# Binder Substitutions Against a Clostridioides difficile Amidase

## Target, starting design and binding site

The target is N-acetylmuramoyl-L-alanine amidase from *Clostridioides difficile*, an enzyme that cuts bonds in the bacterial cell wall; the sequence shown may be one domain of it.

Target sequence: FTSIHYNASDTTGHGVEVFYKLKDKNGGTTKTVATNILNRILEKFKLTNRGIKTRVLPSDSTKDYLYVLRSNDMPAVLVECAFLDNENDMSLINSSAKVKEMGTQIGKGIEDSLK

The binder is an antibody Fv, with a heavy chain (HC) and a light chain (LC). Residues are numbered sequentially along each chain.

Starting design: VH: QVQLTESGPGLVAPSQSLSITCTVSGFSLTSSDVHWVRQPPGKGLEWLVVIEYDDDKYYNSALKSRLSISKDNSKSQVFLKMNSLQTDDTAMYYCARLGDRDYWGQGTTLTVSS VL: DIELTQSPATLSVTPGDSVSLSCRASQSVYYNLHWYQQKSHESPRLLIKYADELESGIPSRFSGSGSGTDFTLSINSVETEDFGMYFCQQSDDQRNTFGGGTKLEIK

In silico complex, binder last:
């Protein structure tokens, strides 16, 4: 599963990051999927590369912080891309064509991971 | 308006530690990353470290063992520390907000000399 | 860390000449390559972001091209205020790097 977030806050920098499951930190399916998605996005979009990441739950460092990753047994990643609080990030996502292209690159990253 | 200002000791003896403060205004440290870059006299720019909005930190690999970075979001301050100074650490030290629009401090000079 | 190699180290030209400066990355940085100008006793000034996007307020005689590993900064008809140092910088890795610089000097 892939969740896509467009952040409309000025509390973060700009760019793209992909969160993957903590269990795969030393290698595994969600790490590979996250890497391939990130690379495909960077090939087409002028976004700062914030990398692939894991984040632990503050109360339990053995669990993912993000609910979509913690609550899902299937391979899952979360794509956090394009911070809407700056003009460059807004121009990347302010048309249906650019939203479609983002979806296309994410799809290609998933396909790369199945090879 | 976005502004970054470095303040540091100016002159430090070899083997001592550097502490430099970057004070920012016009933006929040919870929404932007802050970088440190140095430039030895007559030489190029050397990237040192970034502290990201969410407190993630990334270091120049050659200097990682000597560098530390922290921040106080409520005081709008970023703190750079470098240990075991040598004379070749003599440089102008800049803090900067790099990215879609760049903002650089004026820099502060560090001289490492006995 | 990603190494950026700039060439030439020094470029001597007459005002009115057109020039190109090279930056080569040790691995693909996609479009995350930026160009800076630095004049004596000044902080660096961003010229080109994301390989080819002109920063606001920068004269149109500056342009950038490339992606992946090979990048070029071009100055069409150099003016006297353009002399100084030029650096490329990559932000593809969270551990950024700068190139060694190219000095643009009057012939």
């Amino acid at each position: 599963f892939t969740s896509i977030h467009y952040n409309a806050s000025d509390t973060t920098g700009h760019g793209v990051e992909v969160f993957y499951k903590l269990k795969d930190k030393n290698g595994g399916t969600t790490k590979t999927v996250a890497t391939n998605i990130l690379n495909r996005i960077l090939e087409k979009f002028k976004l700062t590369n914030r990398g692939i990441k894991t984040r632990v739950l503050p109360s339990d460092s053995t669990k993912d912080y993000l609910y979509v990753l913690r609550s899902n047994d299937m391979p899952a990643v979360l794509v956090e891309c394009a911070f809407l609080d700056n003009e460059n990030d807004m121009s990347l996502i302010n048309s249906s064509a650019k939203v479609k292209e983002m979806g296309t690159q994410i799809g290609k990253g998933i396909e790369d991971s199945l090879k | 308006q976005v502004q970054l200002t470095e303040s540091g000791p100016g002159l430090v003896a070899p083997s001592q530690s550097l502490s430099i403060t970057c004070t920012v205004s016009g933006f929040s440290l919870t929404s932007s990353d802050v970088h440190w870059v140095r430039q030895p006299p007559g030489k190029g720019l050397e990237w040192l470290v970034v502290i990201e909005y969410d407190d993630d930190k990334y270091y120049n690999s050659a200097l990682k063992s000597r560098l530390s970075i922290s921040k106080d979001n409520s005081k709008s301050q970023v703190f750079l520390k470098m240990n075991s100074l040598q004379t070749d650490d003599t440089a102008m030290y800049y803090c900067a907000r790099l990215g879609d629009r760049d903002y650089w401090g004026q820099g502060t000079t560090l001289t490492v000399s006995s | 860390d990603i190494e950026l190699t700039q060439s030439p180290a020094t470029l001597s030209v007459t005002p009115g000449d057109s020039v190109s400066l090279s930056c080569r990355a040790s691995q693909s940085v996609y479009y995350n390559l930026h160009w800076y100008q630095q004049k004596s006793h000044e902080s660096p000034r961003l010229l080109i972001k994301y390989a080819d996007e002109l920063e606001s307020g920068i004269p149109s005689r500056f342009s950038g091209s490339g992606s992946g590993t090979d990048f070029t900064l071009s100055i069409n008809s150099v003016e006297t205020e353009d002399f100084g140092m030029y650096f490329c910088q990559q932000s593809d890795d969270q551990r950024n790097t700068f190139g060694g610089g190219t000095k643009l000097e009057i012939k």

Every structure and every binding effect described here is a model estimate, and none has been tested at the bench.

In the starting model, the heavy chain covers a basic stretch of the target. HC Asp33 in CDR-H1 forms a salt bridge with target Arg50. In CDR-H2, HC Glu52 and HC Asp56 pair with target Lys53, HC Asp54 pairs with target Arg55, and HC Tyr53 lies against target Arg50. HC Asp100 in CDR-H3 rests on target His14.

The light chain covers the neighboring helix and loop. LC Tyr30 in CDR-L1 sits on target Leu42 and Glu43, and LC Tyr31 on target Lys46. LC Asn32 hydrogen-bonds to the backbone of target Leu47. In CDR-L2, LC Tyr50 contacts target Lys46, Leu47 and Thr48, while LC Asp52 and LC Glu53 form salt bridges with target Lys46. In CDR-L3, LC Asp92 and LC Gln94 reach target Asn49 and Arg50.

Each step below changes the template, meaning the best design so far.

## HC S32Y + LC E53D

Versus the template, HC S32Y + LC E53D is predicted to bind better, and it becomes the new template. HC residue 32, in CDR-H1, has no steady contact with the target as either serine or tyrosine. LC residue 53, in CDR-L2, keeps both its packing against target Lys46 and its salt bridge with that lysine. Aspartate is shorter than glutamate but carries the same negative charge, which suits a lysine partner. The contacts therefore show why the change is tolerated, but not why the pair improves.

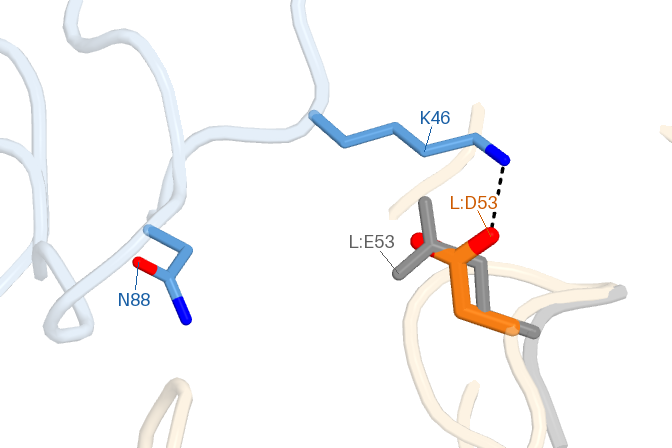
LC E53D beside target Lys46 and Asn88, with the old side chain in gray, the new one in orange and the target's residues in blue. Dashes in these pictures mark polar contacts in a single prediction; a bond that most other predictions lack is treated as absent in the text.

## LC Y31R + LC N32D

Predicted affinity for the LC Y31R + LC N32D variant goes down sharply, so the template is unchanged. Both residues are in CDR-L1. Before the substitutions, LC Tyr31 lies against target Lys46 and LC Asn32 hydrogen-bonds to the backbone of target Leu47. The variant has no reliably modeled placement on the target, so no new contacts can be described. One plausible factor is that LC Arg31 brings a positive charge towards the positively charged Lys46. The two substitutions are not separated, so neither can be blamed alone.

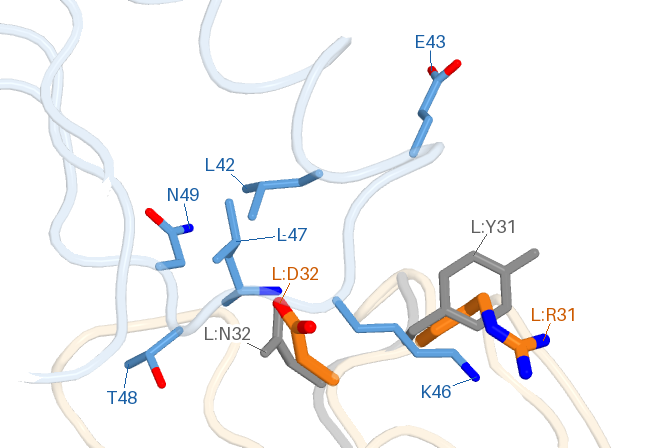
LC N32D and LC Y31R, with the variant laid onto the earlier design's pose, near target Leu42, Glu43, Lys46, Leu47, Thr48 and Asn49.

## LC Y50N + LC D92G

Carrying LC Y50N + LC D92G, the binder is expected to bind better than the template, and the pair is carried forward. LC Tyr50, in CDR-L2, packs against target His14, Lys46 and Leu47 and hydrogen-bonds to His14 and Thr48. LC Asn50 keeps only the packing against Lys46. In CDR-L3, LC Asp92 bonds to target Asn49 through both backbone and side chain, and LC Gly92 retains the backbone bond. Elsewhere, HC Glu52 loses a salt bridge with target Arg50, and LC Gln94 loses its hydrogen bond to that residue's backbone. Contacts are mostly lost, so they do not explain the predicted gain.

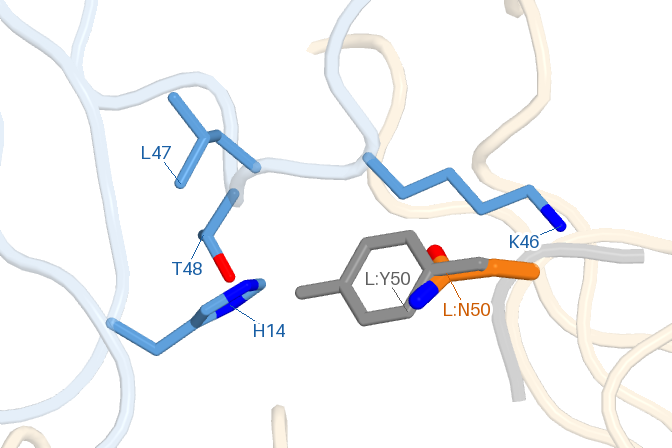
LC Y50N near target His14, Lys46, Leu47 and Thr48.

## LC N50F + LC S91G

The effect of LC N50F + LC S91G on binding is predicted to be positive, and this variant becomes the template. LC Asn50 touches only target Lys46, whereas LC Phe50 packs against target His14, Lys46 and Leu47. LC residue 91, in CDR-L3, only grazes target Asn49 both before and after. HC Glu52 also regains its salt bridge with target Arg50. The larger, nonpolar aromatic ring probably helps by covering more of the target than asparagine does, although LC S91G is not tested separately.

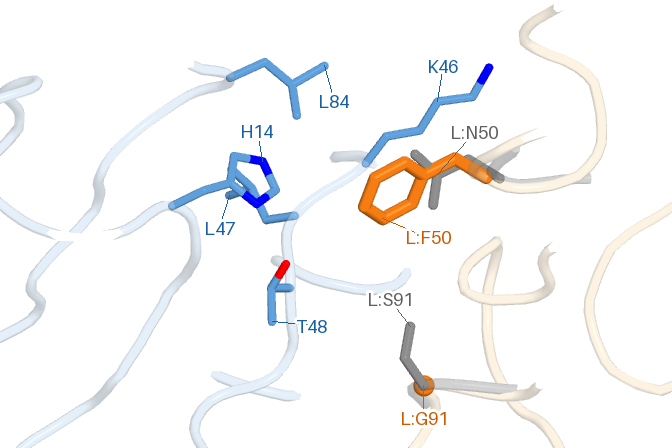
LC N50F and LC S91G near target His14, Lys46, Leu47, Thr48 and Leu84.

## LC F50Y + LC G92S

Versus the template, LC F50Y + LC G92S is predicted to bind far worse, and it is not carried forward. Locally, little seems to be missing. LC Tyr50 keeps the packing of LC Phe50 against target His14, Lys46 and Leu47, and adds hydrogen bonds to His14 and Thr48. LC Ser92 keeps the backbone hydrogen bond to target Asn49. On the heavy chain, however, HC Glu52 loses its salt bridge with target Arg50, and HC Tyr58 loses its hydrogen bond to the backbone of the same residue. These losses may contribute, but they hardly account for so large a drop.

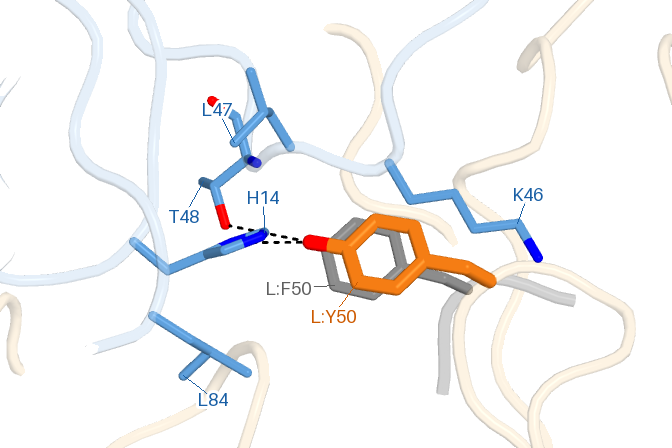
LC F50Y near target His14, Lys46, Leu47, Thr48 and Leu84.

## LC D53S + LC G92N

Predicted affinity for the LC D53S + LC G92N variant goes down, and the template stays in place. LC Asp53 packs against target Lys46 and forms a salt bridge with it, while LC Ser53 offers only a hydrogen bond. LC Asn92 keeps the backbone hydrogen bond that LC Gly92 makes to target Asn49. HC Tyr58 again loses its bond to the backbone of target Arg50. Serine is small and uncharged, so a weaker hold on Lys46 is a likely contributor, though the share due to LC G92N is unknown.

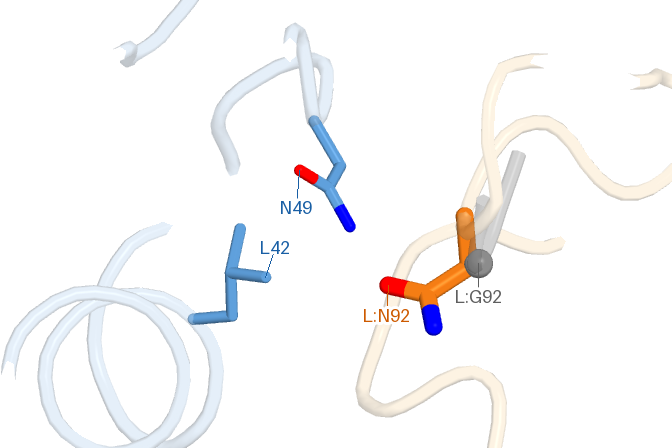
LC G92N near target Leu42 and Asn49.

## HC Y32W + LC Y30M

Carrying HC Y32W + LC Y30M, the binder is predicted to bind worse than the template, which is retained. HC Trp32 gains packing against target Gly13 and Leu84, where HC Tyr32 has no steady contact. In CDR-L1, LC Tyr30 packs against target Leu42 and Glu43 and hydrogen-bonds to Asn39. LC Met30 keeps the packing, extends it to Asn39, and loses the hydrogen bond. The bond from LC Asn32 to the backbone of target Leu47 also disappears. Methionine lacks tyrosine's hydroxyl, so lost polar contacts may outweigh the added packing.

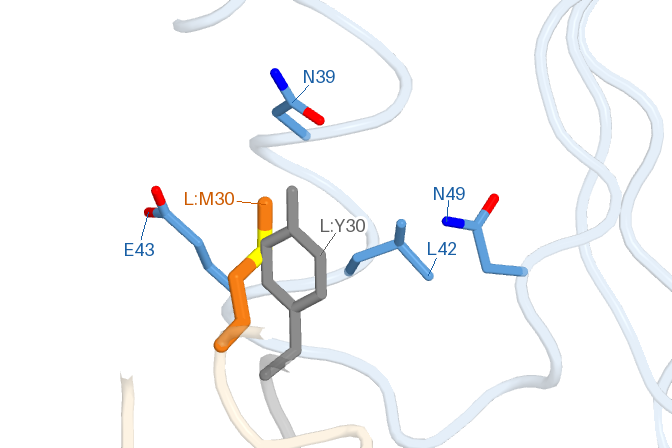
LC Y30M near target Asn39, Leu42, Glu43 and Asn49.

## LC D52T + LC D53Y

The effect of LC D52T + LC D53Y on binding is predicted to be roughly neutral, and the template does not change. Both aspartates, in CDR-L2, form salt bridges with target Lys46 in the template. LC Thr52 replaces its salt bridge with a hydrogen bond to the same lysine. LC Tyr53 gives up its charge but packs against Lys46 and Met90. The tyrosine's larger surface may make up for the lost charge.

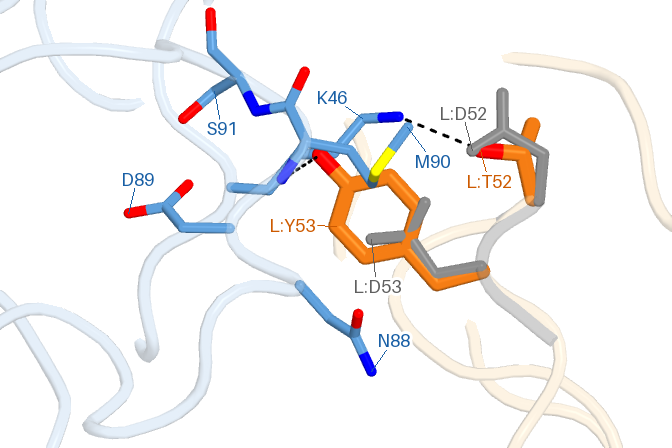
LC D53Y and LC D52T near target Lys46, Asn88, Asp89, Met90 and Ser91.

## HC Y53L + HC D100N

Versus the template, HC Y53L + HC D100N is predicted to bind about equally well, so it is not adopted. HC Tyr53, in CDR-H2, packs against target Thr12, Gly13 and Arg50 and hydrogen-bonds to Glu17, whereas HC Leu53 only brushes Arg50. HC Asp100, in CDR-H3, packs on target Leu84 but lies near Asp85 and Asp89, which carry the same charge. HC Asn100 instead hydrogen-bonds to both of these aspartates and packs against His14 and Asp85. Removing a negative charge there should ease repulsion, but the contacts do not settle whether this offsets the loss at HC residue 53.

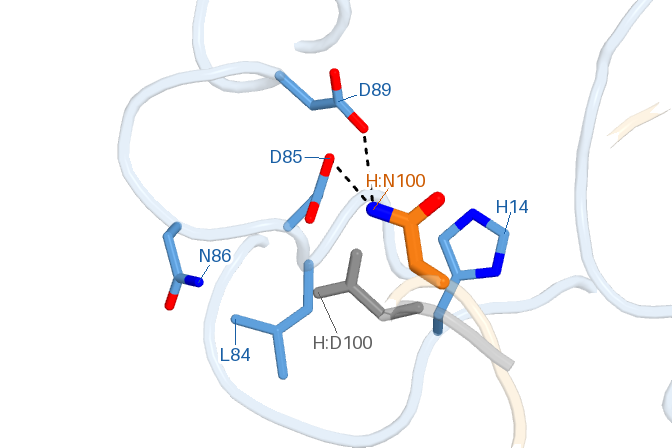
HC D100N near target His14, Leu84, Asp85, Asn86 and Asp89.

## HC E52Y + HC D54N

Predicted affinity for the HC E52Y + HC D54N variant goes down, leaving the template as it was. In CDR-H2, HC Glu52 forms salt bridges with target Arg50 and Lys53, and HC Asp54 with Lys53 and Arg55. Both also lie near target Glu17, an unfavorable like charge. HC Tyr52 only packs against Arg50, and HC Asn54 makes slight contact with Glu17 and Lys53. The likely reason is charge: relief near one glutamate does not repay the salt bridges lost to a basic cluster.

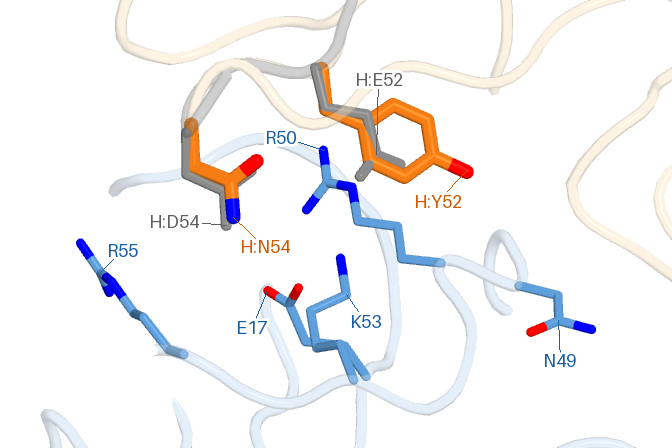
HC E52Y and HC D54N near target Glu17, Asn49, Arg50, Lys53 and Arg55.

## HC Y32N + HC Y53P

Carrying HC Y32N + HC Y53P, the binder is predicted to bind much like the template, which is kept. HC residue 32 has no steady target contact as tyrosine or asparagine. HC Pro53 loses the tyrosine's packing against target Thr12 and Gly13 and its hydrogen bond to Glu17, keeping only a slight touch on Arg50. The backbone hydrogen bond between HC Ser31 and target Gly13 goes too. The contacts at HC residue 53 may therefore contribute little to predicted binding.

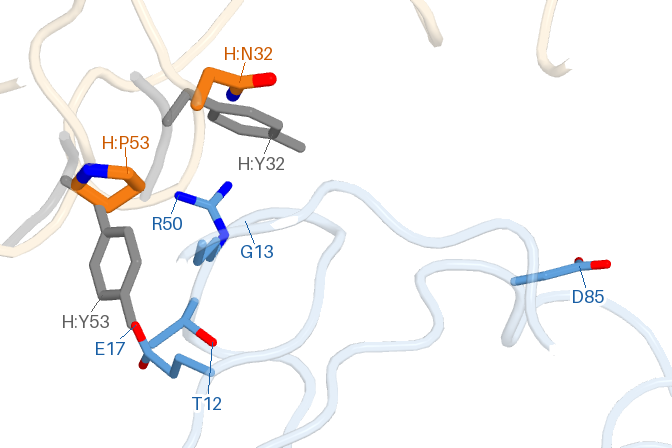
HC Y53P and HC Y32N near target Thr12, Gly13, Glu17, Arg50 and Asp85.

## LC F50I + LC D52E

The effect of LC F50I + LC D52E on binding is predicted to be strongly negative, and the template remains. LC Ile50 packs only against target Lys46, losing the contacts LC Phe50 makes with His14 and Leu47. LC Glu52 keeps the salt bridge of LC Asp52 with Lys46 and adds packing. On the other chain, HC Glu52 loses its salt bridge with target Arg50. Isoleucine is nonpolar but smaller than phenylalanine and not aromatic, so reduced coverage is a reasonable inference, with any effect of LC D52E unresolved.

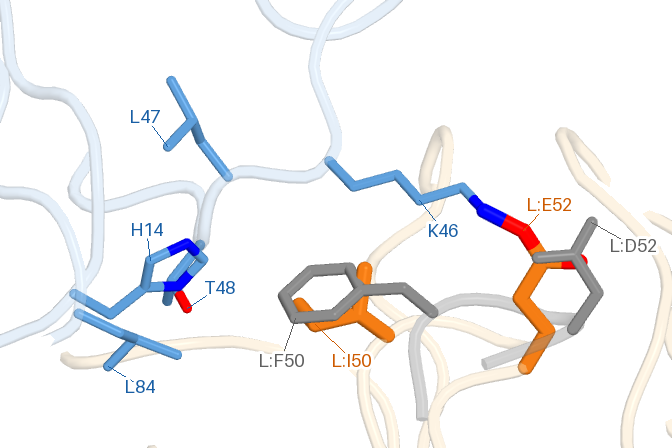
LC F50I and LC D52E near target His14, Lys46, Leu47, Thr48 and Leu84.

## HC D100N + LC F50H

Versus the template, HC D100N + LC F50H is predicted to bind worse, and it is set aside. HC Asn100 packs against target His14 and Leu84 and no longer places a negative charge near Asp85 and Asp89. LC His50 packs against target Lys46 and Leu47 but loses His14, and LC Asp53 loses its packing on Lys46. Histidine is aromatic but more polar than phenylalanine, which may suit this packing site less well.

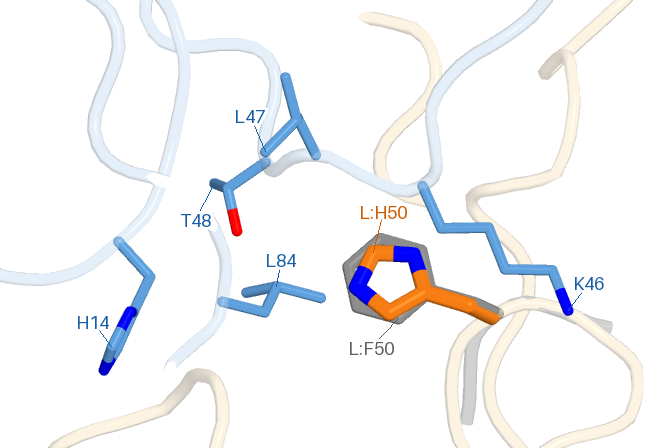
LC F50H near target His14, Lys46, Leu47, Thr48 and Leu84.

## HC D100F + LC F50W

Predicted affinity for the HC D100F + LC F50W variant goes down, and the template stands. HC Phe100 trades contact with target Leu84 for packing against Asp85 and Asn86. LC Trp50 still packs against target His14, Lys46 and Leu47. Nearby, LC Asn32 loses its hydrogen bond to the backbone of Leu47, and LC Asp53 its packing on Lys46. Tryptophan's extra bulk may disturb these neighbors, but HC D100F could also contribute.

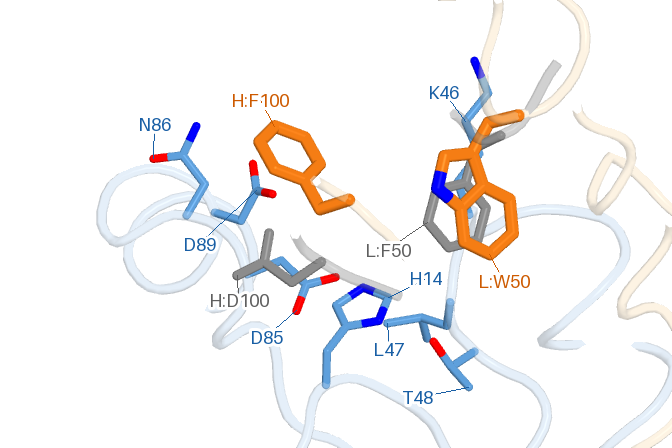
LC F50W and HC D100F near target His14, Lys46, Leu47, Thr48, Asp85, Asn86 and Asp89.

## HC D54E + LC Q94E

Carrying HC D54E + LC Q94E, the binder is predicted to bind about as well as the template, which is not replaced. HC Glu54 exchanges the salt bridges of HC Asp54 with target Lys53 and Arg55 for one with Arg50, and remains near Glu17. LC Gln94, in CDR-L3, hydrogen-bonds to target Asn49 and packs against Arg50, while LC Glu94 packs against Gly51 instead. Retaining a negative charge at HC residue 54 probably helps preserve binding.

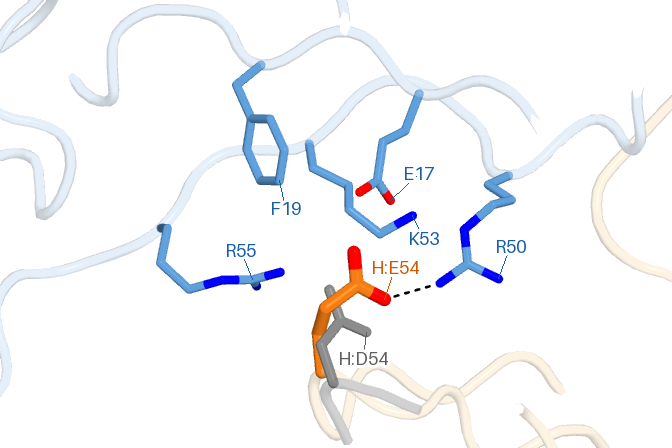
HC D54E near target Glu17, Phe19, Arg50, Lys53 and Arg55.

## HC Y32S + LC F50Y

The effect of HC Y32S + LC F50Y on binding is predicted to be negative, so the template is unchanged. HC Ser32 gains a hydrogen bond to target Thr12. LC Tyr50 matches the packing of LC Phe50 and adds hydrogen bonds to target Thr48, while HC Asp100 loses its packing on Leu84. The contacts do not clearly explain the decline. LC F50Y also accompanies a predicted loss when paired with LC G92S, so phenylalanine looks preferable here, though neither test isolates it.

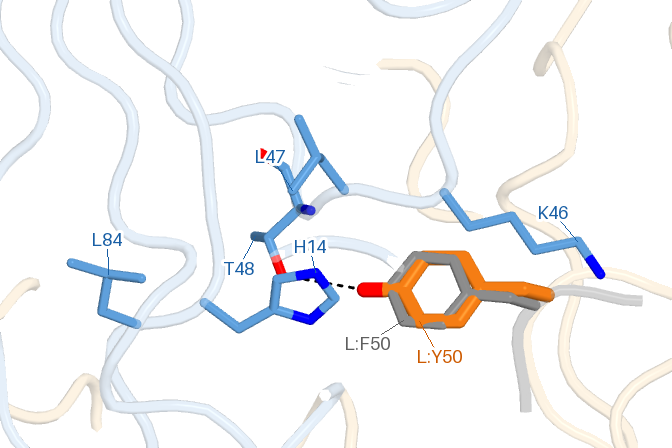
LC F50Y near target His14, Lys46, Leu47, Thr48 and Leu84.

## LC Y31L + LC G91E

Versus the template, LC Y31L + LC G91E is predicted to bind about equally well, and the template is kept. LC Tyr31 packs against target Glu43 and Lys46, while LC Leu31 makes only slight contact along the helix and loop from Leu42 to Lys46. LC Glu91 gains packing against target Thr48 and a hydrogen bond to the backbone of Asn49, where LC Gly91 has only a faint touch. These gains may offset the weaker contact at LC residue 31.

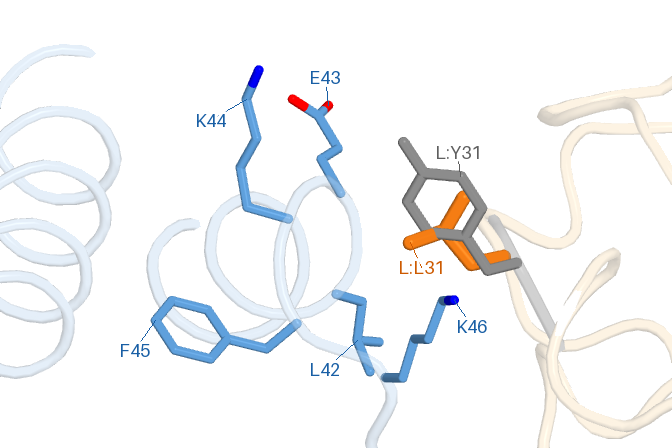
LC Y31L near target Leu42, Glu43, Lys44, Phe45 and Lys46.

## Overall best design

The best design is the variant reached with LC N50F + LC S91G. Relative to the start, it carries HC S32Y, LC Y50F, LC E53D, LC S91G and LC D92G, and it is predicted to bind far better. Its modeled interface is held with moderate confidence.

Final design: VH: QVQLTESGPGLVAPSQSLSITCTVSGFSLTSYDVHWVRQPPGKGLEWLVVIEYDDDKYYNSALKSRLSISKDNSKSQVFLKMNSLQTDDTAMYYCARLGDRDYWGQGTTLTVSS VL: DIELTQSPATLSVTPGDSVSLSCRASQSVYYNLHWYQQKSHESPRLLIKFADDLESGIPSRFSGSGSGTDFTLSINSVETEDFGMYFCQQGGDQRNTFGGGTKLEIK

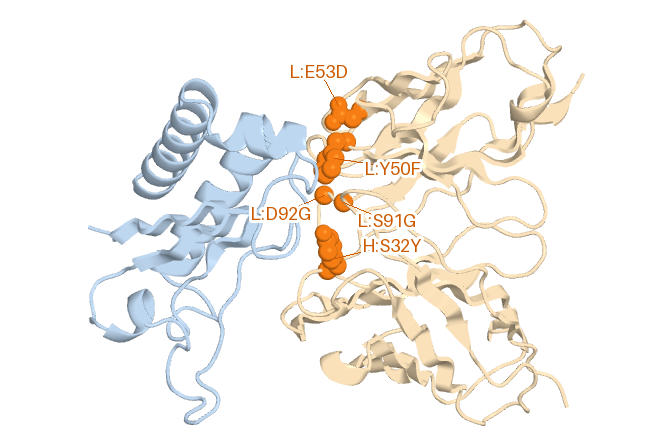
The whole final complex, with the target in pale blue, the binder in pale orange and the side chains that differ from the start as orange spheres.

## What this target wants from a binder

The predictions favor an acidic CDR-H2 facing target Arg50, Lys53 and Arg55. Removing the charges at HC residues 52 and 54 together is predicted to hurt, while glutamate at residue 54 appears acceptable. HC Asp33 and HC Asp56 also form salt bridges here, but neither is varied.

LC residue 50 favors phenylalanine, which packs against target His14, Lys46 and Leu47. Tyrosine, isoleucine, histidine and tryptophan all appear in variants predicted to be worse, though always with a second substitution. Nonpolar character, aromaticity and moderate size together seem to matter, and added hydrogen bonds do not guarantee a gain.

Around target Lys46, aspartates at LC residues 52 and 53 suit the positive charge, but threonine and tyrosine together are predicted to serve about as well. Serine at residue 53 is less promising. In CDR-L1, tyrosine at LC residue 30 looks preferable to methionine, and the arginine–aspartate pair at residues 31 and 32 is best avoided. Glycine at LC residue 92 is the safer choice, since serine and asparagine appear only in weaker pairs.

HC residue 53 seems tolerant, as leucine and proline both appear in variants predicted to be neutral. At HC residue 100, asparagine gives mixed results depending on its partner, and phenylalanine appears only in a weaker pair, so the preference there remains open.